Target, a DUF1488 domain-containing protein from Pseudomonadota: MSLASTSPPITAQAAQADSIGYLALTFVGKRLPLQVLRSAAGYYIGTFDDHDGPCSRESFEYFPSRDAAAKALATGAWTQRSHP

Starting nanobody (VHH): EVQLVESGGGVVQPGGSLRLSCAASGFTLSDYMMYWYRQAAGIERELIAAIITEGRLIYVDSVKGRFTISRDNSENTMYLQMNSLRAEDTGLYYCARNTRSIGEPYTPSEVEFSWGQGTLVTVSS

Here is the predicted structure of the unmutated complex.
């Protein structure tokens, strides 16, 4: 068996370009899509695992509405947290 | 018993290179996500590079293109090759292991690490 390829090194910027949670990948090892989630503090951009539930909070910001968070996600107007 | 021992730190001029080693014992290095952190005086420890699931490599922007993380599974050792060193790279360098093995169920509030003692890197003219 040959090694087909190694994935390219990943930065926060590369994960965001692929709409993948940087913190979920780095600290949990799971490649999960970014989405809008809700907590008591507000809406945020994060990741959700079908088996384990909410996995990571990726955005520093909490947004006052689902629409605000969705717009931020779509436009990239949010700040990536550097650690969980 | 889990142990991580860093070595290879030293004094080097700007533009120089160093290779750090993290010798692991008590576990198989490739079963865990592994990390290099650094801590400059007065600053929180910061992640600089990692080897995660499926051998994927993570770098922060400040070291991308200058630092290379790697491992040698036969020696159970992880490495950090640091090139084009700058004064701001000065600090204590720690290797760390996620306490959970790859494939174990995970919740983000349970992120914990086993840490080495650190090796000092000083970049000065």
């Amino acid at each position: 068996m040959s090694l087909a390829s190694t994935s390219p090194p990943i930065t926060a910027q590369a994960a965001q370009a692929d709409s993948i949670g940087y913190l979920a990948l780095t600290f949990v090892g799971k490649r999960l899509p970014l989405q809008v989630l809700r907590s008591a503090a507000g809406y945020y951009i994060g990741t959700f695992d079908d088996h384990d539930g909410p996995c990571s909070r990726e955005s520093f910001e909490y947004f006052p509405s689902r629409d605000a968070a969705a717009k931020a996600l779509a436009t990239g107007a949010w700040t990536q947290r550097s650690h969980p | 018993e889990v142990q991580l021992v860093e070595s290879g730190g030293g004094v080097v001029q700007p533009g120089g290179s160093l290779r750090l080693s993290c010798a692991a014992s008590g576990f198989t290095l490739s079963d865990y996500m592994m990390y290099w952190y650094r801590q400059a005086a007065g600053i929180e420890r910061e992640l600089i590079a990692a080897i995660i699931t499926e051998g994927r490599l993570i770098y922060v922007d400040s070291v991308k293109g200058r630092f290379t993380i790697s491992r040698d599974n036969s020696e159970n050792t992880m490495y950090l090759q640091m090139n084009s060193l700058r004064a701001e790279d000065t600090g204590l360098y720690y290797c760390a292991r996620n306490t959970r093995s790859i494939g174990e169920p995970y919740t983000p509030s349970e992120v914990e690490f086993s840490w080495g003692q650190g090796t000092l890197v000083t970049v000065s003219s």

The site centered on the target's helical stretch from Tyr22 to Val28 and a loop around Pro9 and Ile10. The binder's CDR1 and CDR3 met target Phe27 and Val28, CDR2 ran along the loop and against the helix, and CDR3 also reached a strand at target Cys55. Numbering is sequential along each chain and follows no antibody scheme.

All structures and effects on binding were computed, and none was tested by experiment. Each variant was made from the best design at that point, called the parent.

## Variant 1: I52Y and Y106F

With I52Y in CDR2 and Y106F in CDR3, the variant underperformed the parent in silico. Binder Ile52 had rested against target Leu25 and Thr26, and binder Tyr106 against target Val28. The new complex could not be modeled reliably. Tyrosine may have been too bulky beside the helix, but the pairing left the cause open.

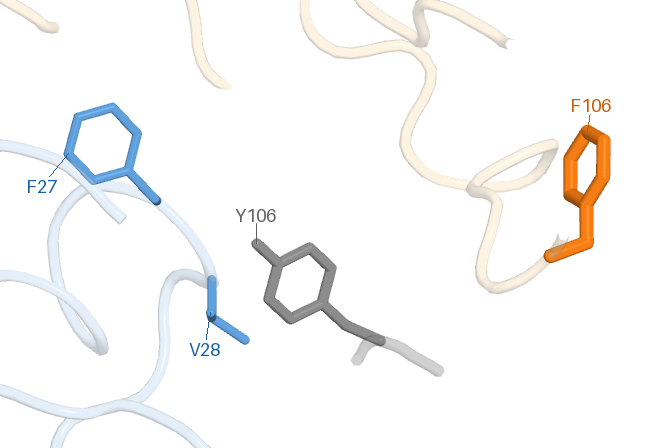
Y106F overlaid on the parent's pose near target Phe27 and Val28, with the old side chain gray, the new one orange and target residues blue. These views use one predicted model apiece and draw its polar contacts as dashes; the description keeps to bonds found in a majority of the models.

## Variant 2: I52S and R56Y

The CDR2 pair I52S and R56Y underperformed in silico. No dependable pose emerged. Serine would offer target Leu25 and Thr26 less nonpolar surface, while tyrosine would remove a positive charge near target Arg31 but add a rigid ring. Their effects could not be separated.

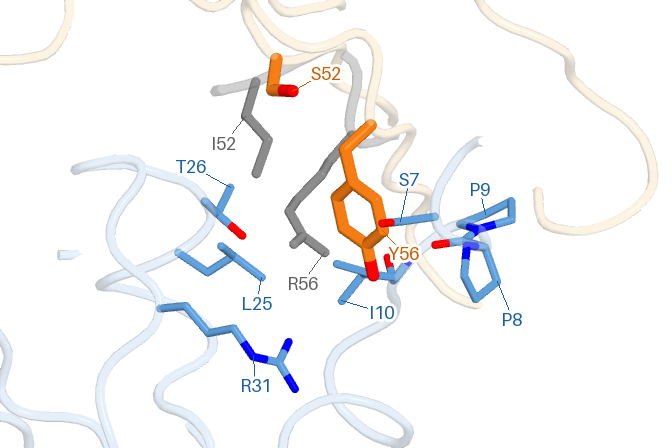
R56Y and I52S on the parent's pose, with target Ser7 to Ile10, Leu25, Thr26 and Arg31.

## Variant 3: L57F

L57F, a single CDR2 change, underperformed the parent in silico. Binder Leu57 had formed a backbone-to-backbone hydrogen bond with target Ile10. Phenylalanine has the same backbone groups, so its ring may have fitted poorly along the loop, though the variant's placement was too uncertain to tell.

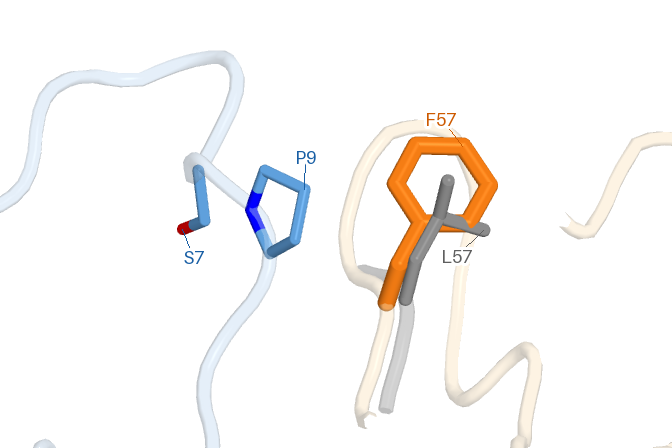
L57F beside target Ser7 and Pro9.

## Variant 4: Y35R and R56K

Combining Y35R in CDR1 with R56K in CDR2 gave a variant that underperformed in silico. Binder Tyr35 had lain against target Thr26 and Phe27 and hydrogen-bonded to the Thr26 backbone. Arginine would bring charge to that largely nonpolar patch, and lysine would keep a positive charge near target Arg31. Without a trustworthy pose, neither change could be singled out.

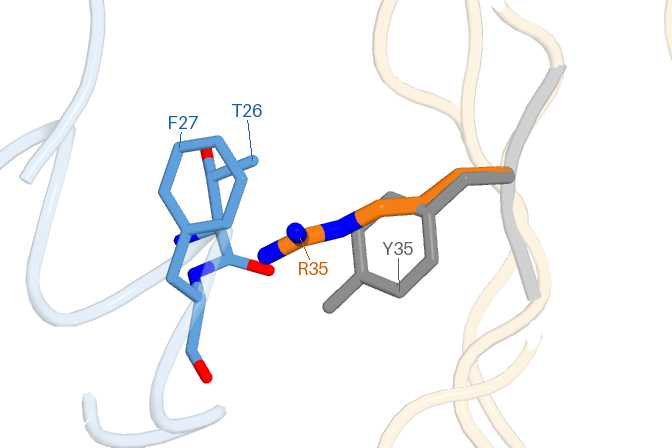
Y35R superimposed on the parent's pose at target Thr26 and Phe27.

## Variant 5: R56I

R56I in CDR2 outperformed the parent in silico by a wide margin. Binder Arg56 had sat close to the like-charged target Arg31, whereas isoleucine only grazed target Ile10, Leu25 and Arg31. Elsewhere, binder Tyr106 gained a hydrogen bond to the backbone of target Phe27. With so little new packing, relief of charge repulsion seemed the likeliest explanation. This variant became the parent.

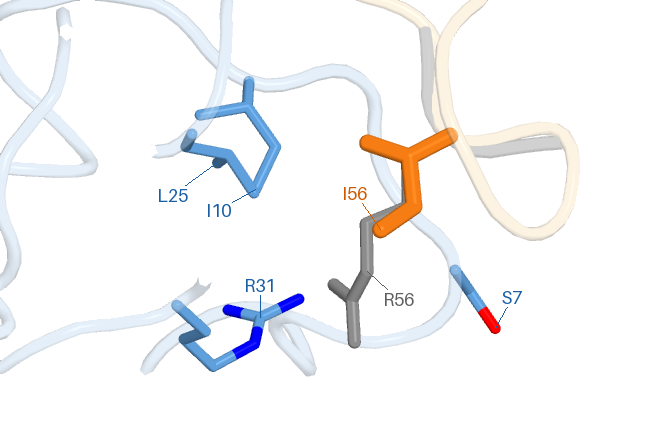
R56I among target Ser7, Ile10, Leu25 and Arg31.

## Variant 6: Y35F

The CDR1 change Y35F greatly underperformed the new parent in silico. Phenylalanine kept the ring that had met target Thr26 and Phe27 but lacked the hydroxyl for bonding to the Thr26 backbone. The binder could no longer be placed with confidence, which suggested that this hydrogen bond helped anchor it.

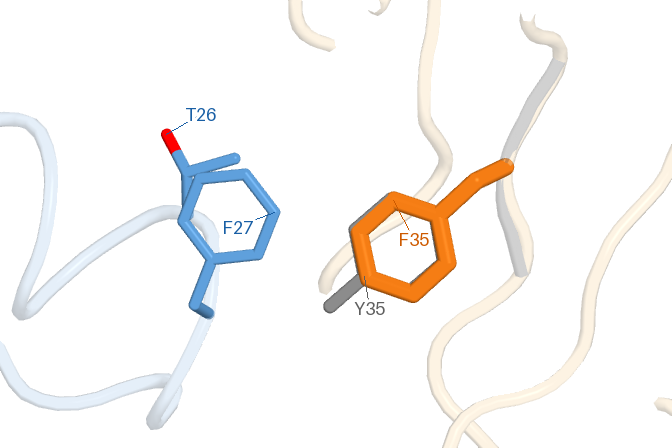
Y35F laid onto the parent's pose beside target Thr26 and Phe27.

## Variant 7: Y35R

On its own, Y35R underperformed heavily in silico. No reliable complex was obtained. Arginine can donate hydrogen bonds, but its flexible, charged side chain was probably a poor substitute for a flat ring against target Thr26 and Phe27.

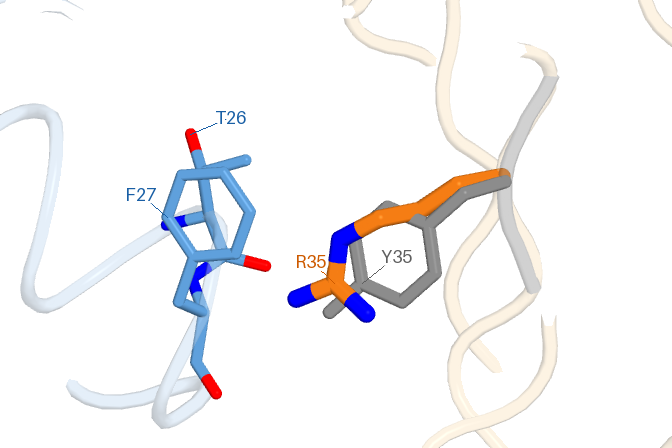
Y35R on the parent's pose, with target Thr26 and Phe27.

## Variant 8: Y59I and N98S

Together, Y59I in CDR2 and N98S in CDR3 underperformed by a large margin in silico. Binder Tyr59 had leaned on target Pro9 and paired its backbone with Ile10, while binder Asn98 had hydrogen-bonded to the backbone of target Phe27. Isoleucine would give up the ring against proline, and serine might be too short to reach the helix. The pose was uncertain, and either loss could have mattered.

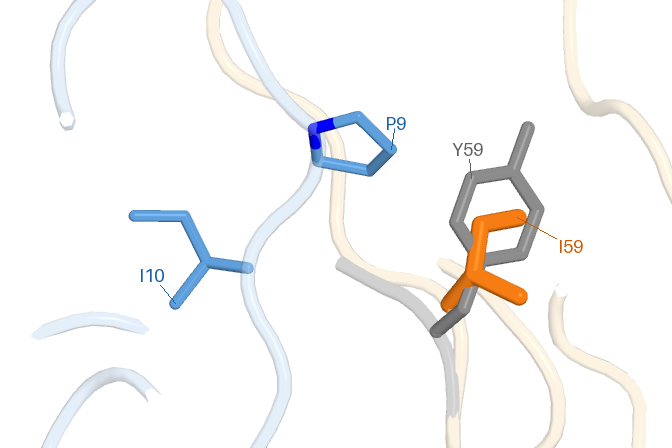
Y59I overlaid on the parent's pose near target Pro9 and Ile10.

## Variant 9: Y35L

In silico, Y35L strongly underperformed the parent. Leucine offered target Thr26 and Phe27 a nonpolar surface with neither ring nor hydroxyl, and no convincing pose resulted. Taken with phenylalanine and arginine, this implied that binder position 35 needed both aromatic packing and a hydrogen-bond donor.

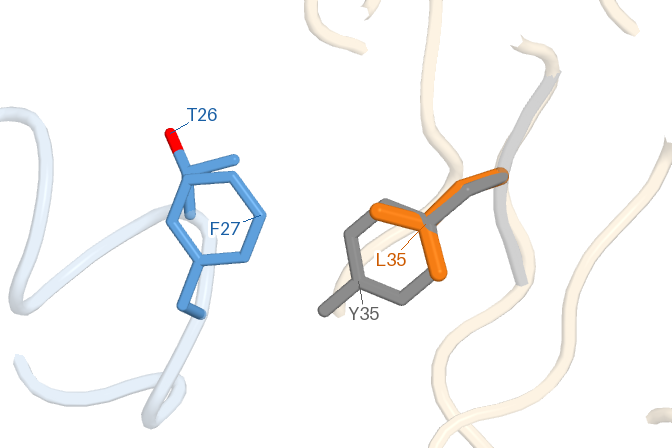
Y35L superimposed on the parent's pose by target Thr26 and Phe27.

## Variant 10: I52V and P105S

The variant carrying I52V in CDR2 and P105S in CDR3 outperformed the parent in silico. Valine kept the contact with target Thr26 but let go of Leu25. Where binder Pro105 had only brushed target Asp52, serine formed a hydrogen bond to it.

Nearby, binder Ile56 settled against target Leu25 and binder Met33 against target Gly29, while binder Thr53 lost its hydrogen bond to that glycine's backbone. The gain could have come from either change or both, and both were carried forward.

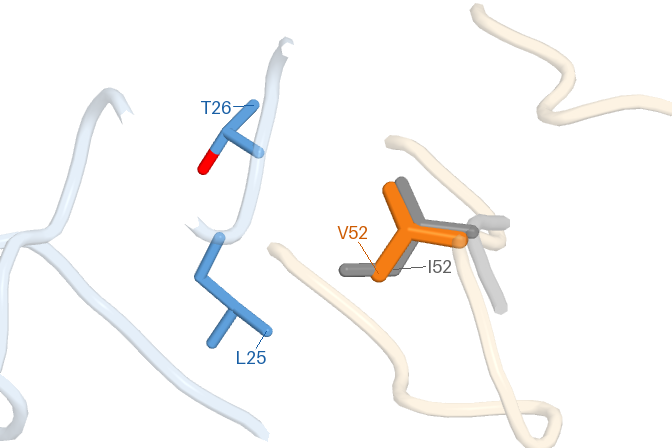
I52V next to target Leu25 and Thr26.

## Variant 11: P108L

P108L in CDR3 far outperformed the parent in silico. Proline had touched target Val28 and Cys55. Leucine reached across target Leu23, Phe27, Val28, Ser56 and Pro84, and its backbone hydrogen-bonded to that of Cys55. It probably both filled a mostly nonpolar pocket and supplied the backbone NH that proline lacks.

Binder Thr107 also came to rest on target Cys55, and target Ser5 gained a hydrogen bond with the backbone of binder Gly55 and a contact with binder Leu57. The change was kept in the parent.

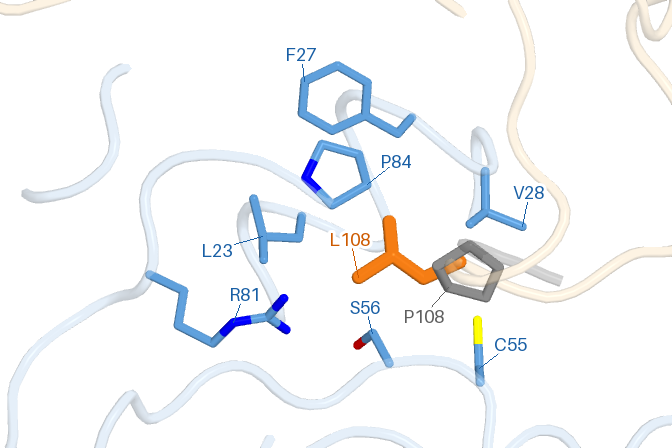
P108L with target Leu23, Phe27, Val28, Cys55, Ser56, Arg81 and Pro84.

## Variant 12: T107V

T107V in CDR3 roughly matched the parent in silico. Valine, similar in shape to threonine, kept the contact with target Cys55, so the hydroxyl appeared dispensable. The hydrogen bond from binder Gly55 to target Ser5 disappeared at no evident cost. The parent retained threonine.

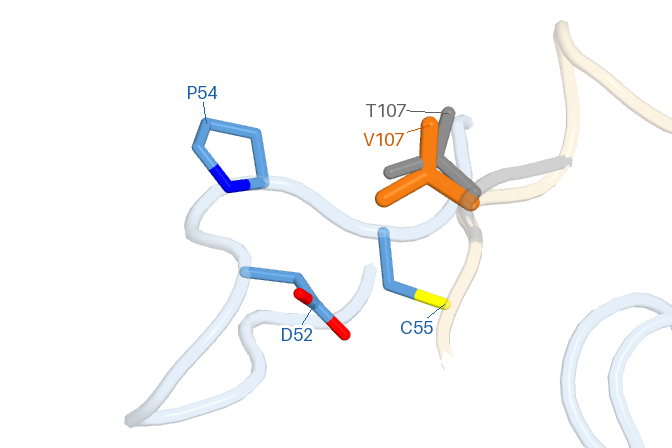
T107V near target Asp52, Pro54 and Cys55.

## Variant 13: L108M

With L108M in CDR3, the design underperformed in silico. Methionine packed against the same target residues as leucine, but the backbone hydrogen bond with target Cys55 was lost. The more flexible, unbranched side chain may have held the loop less firmly against the strand.

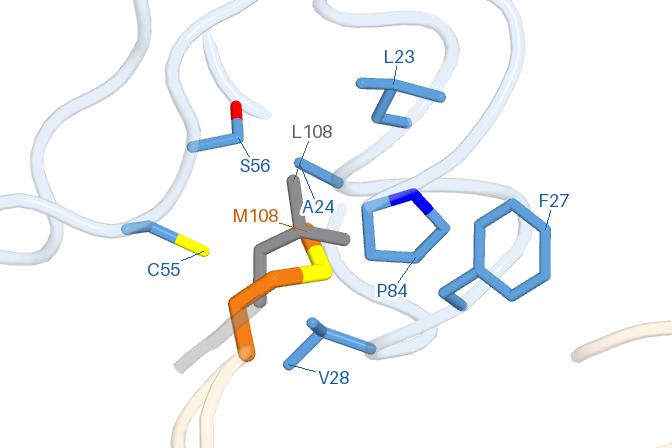
L108M among target Leu23, Ala24, Phe27, Val28, Cys55, Ser56 and Pro84.

## Variant 14: T53F

The CDR2 change T53F came out about level with the parent in silico. Threonine had contacted target Gly29, and phenylalanine added Leu25 and Lys30. Binder Met33 also reached target Phe27, and binder Glu54 formed a salt bridge with target Arg31. However, binder Gly55 and Leu57 lost their hold on target Ser5, perhaps offsetting those gains. The change was not kept.

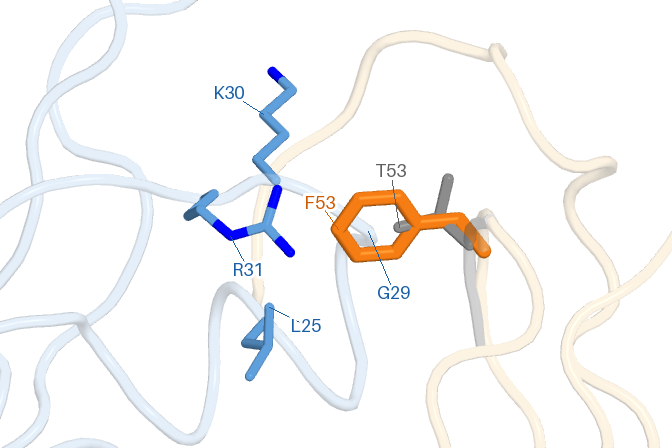
T53F beside target Leu25, Gly29, Lys30 and Arg31.

## Variant 15: Y106F

Y106F alone performed much like the parent in silico. This CDR3 tyrosine had lain on target Val28 and hydrogen-bonded to the backbone of Phe27 and Val28. Phenylalanine lost those bonds but packed against both residues, suggesting that a ring was sufficient here, unlike at binder position 35. Tyrosine stayed in the parent.

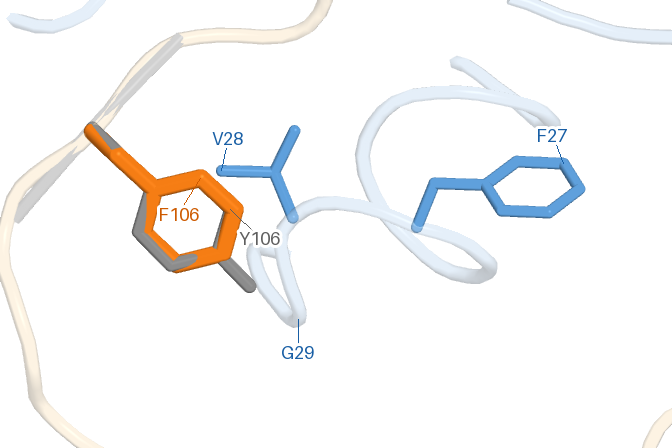
Y106F with target Phe27, Val28 and Gly29.

## Variant 16: M33Y and V111N

Pairing M33Y in CDR1 with V111N in CDR3 made the design underperform sharply in silico. Binder Met33 had covered target Val28 and Gly29, and binder Val111 had met target Phe27. The variant yielded no reliable pose. Crowding by tyrosine and a polar amide against the target's ring were both plausible causes.

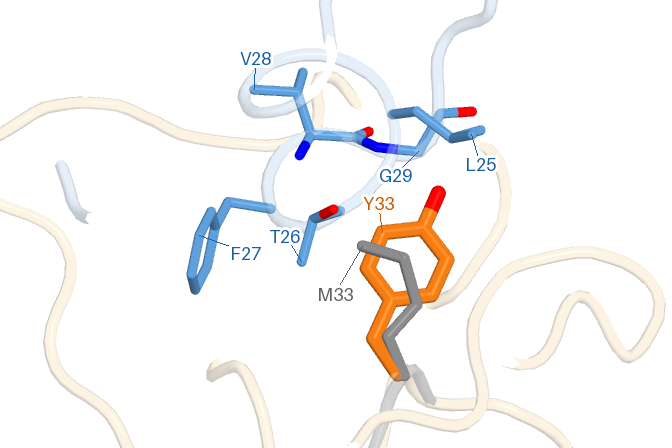
M33Y on the parent's pose alongside target Leu25 to Gly29.

## Variant 17: S105G

S105G in CDR3 was about even with the parent in silico. Glycine gave up the hydrogen bond to target Asp52 and only skimmed target Lys30 and Asp52. That bond therefore seemed to contribute little, and the gain in variant 10 may have owed more to removing proline or to I52V. Serine was retained.

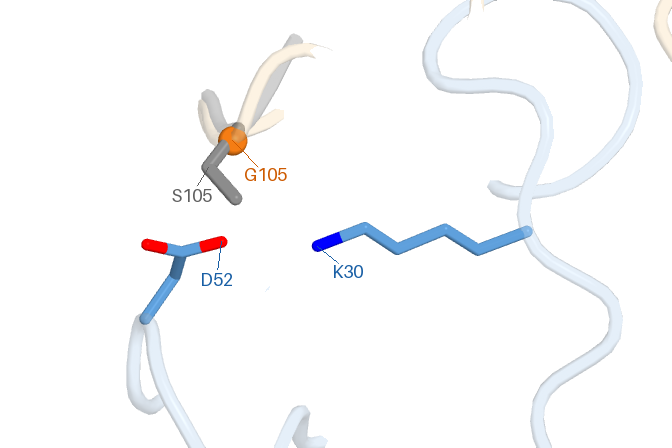
S105G near target Lys30 and Asp52.

## Variant 18: I58F

I58F in CDR2 underperformed the parent in silico. Phenylalanine kept isoleucine's contacts with target Ile10, Tyr22, Leu25 and Thr26 and added Thr11, while the backbone of binder Tyr106 gained a hydrogen bond to target Lys30. The contacts did not explain the decline, although the ring may have been a strained fit between loop and helix.

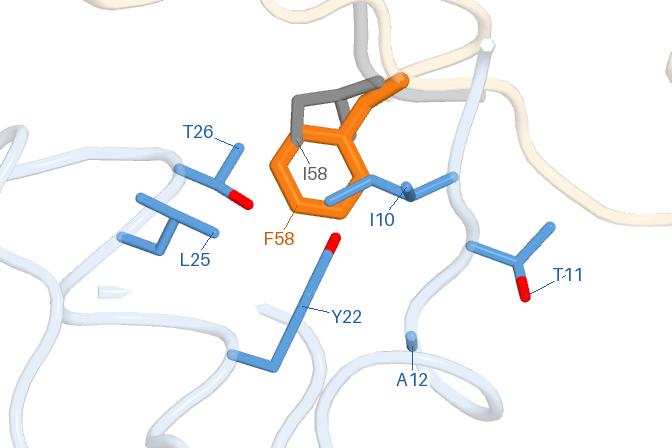
I58F among target Ile10, Thr11, Ala12, Tyr22, Leu25 and Thr26.

## Final design

The best design overall was variant 11: EVQLVESGGGVVQPGGSLRLSCAASGFTLSDYMMYWYRQAAGIERELIAAIVTEGILIYVDSVKGRFTISRDNSENTMYLQMNSLRAEDTGLYYCARNTRSIGESYTLSEVEFSWGQGTLVTVSS

It carried I52V, R56I, P105S and P108L and far outperformed the start in silico. Its confidently modeled interface extended to the framework, where binder Lys64 met target Thr11 and binder Arg71 to Asn73 met target Met1 and Leu3.

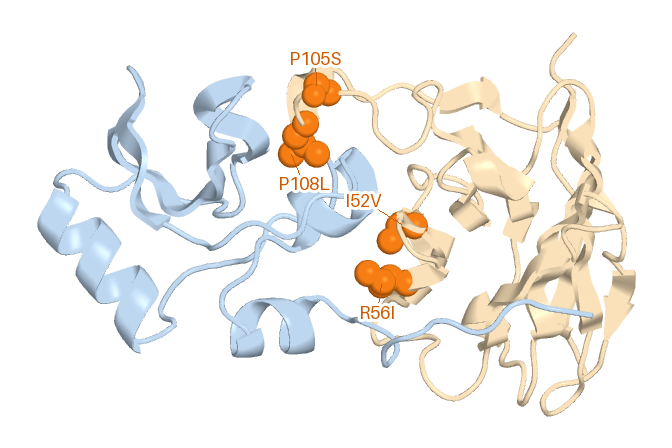
The final complex, with the target pale blue, the binder pale orange and side chains that differ from the start as orange spheres.

## What the predictions favored

The predictions favored nonpolar packing around target Leu25 to Val28, secured by hydrogen bonds to the target's backbone. The clearest preferences in the binder were tyrosine at 35, offering both ring and hydroxyl, and leucine at 108, bridging helix and strand while bonding to target Cys55. At binder position 56, uncharged isoleucine was much preferred to arginine beside target Arg31. Binder Leu57, Ile58 and Tyr59 held the target's loop around Ile10, with aliphatic side chains preferred at 57 and 58.

The binder tolerated phenylalanine at 53 or 106, glycine at 105 and valine at 107. The predictions argued against replacing Tyr35, a positive charge at 56, phenylalanine at 57 or 58, and proline or methionine at 108. I52Y, I52S, Y59I, N98S, M33Y and V111N appeared only in pairs that underperformed, so each remained suspect without being individually to blame.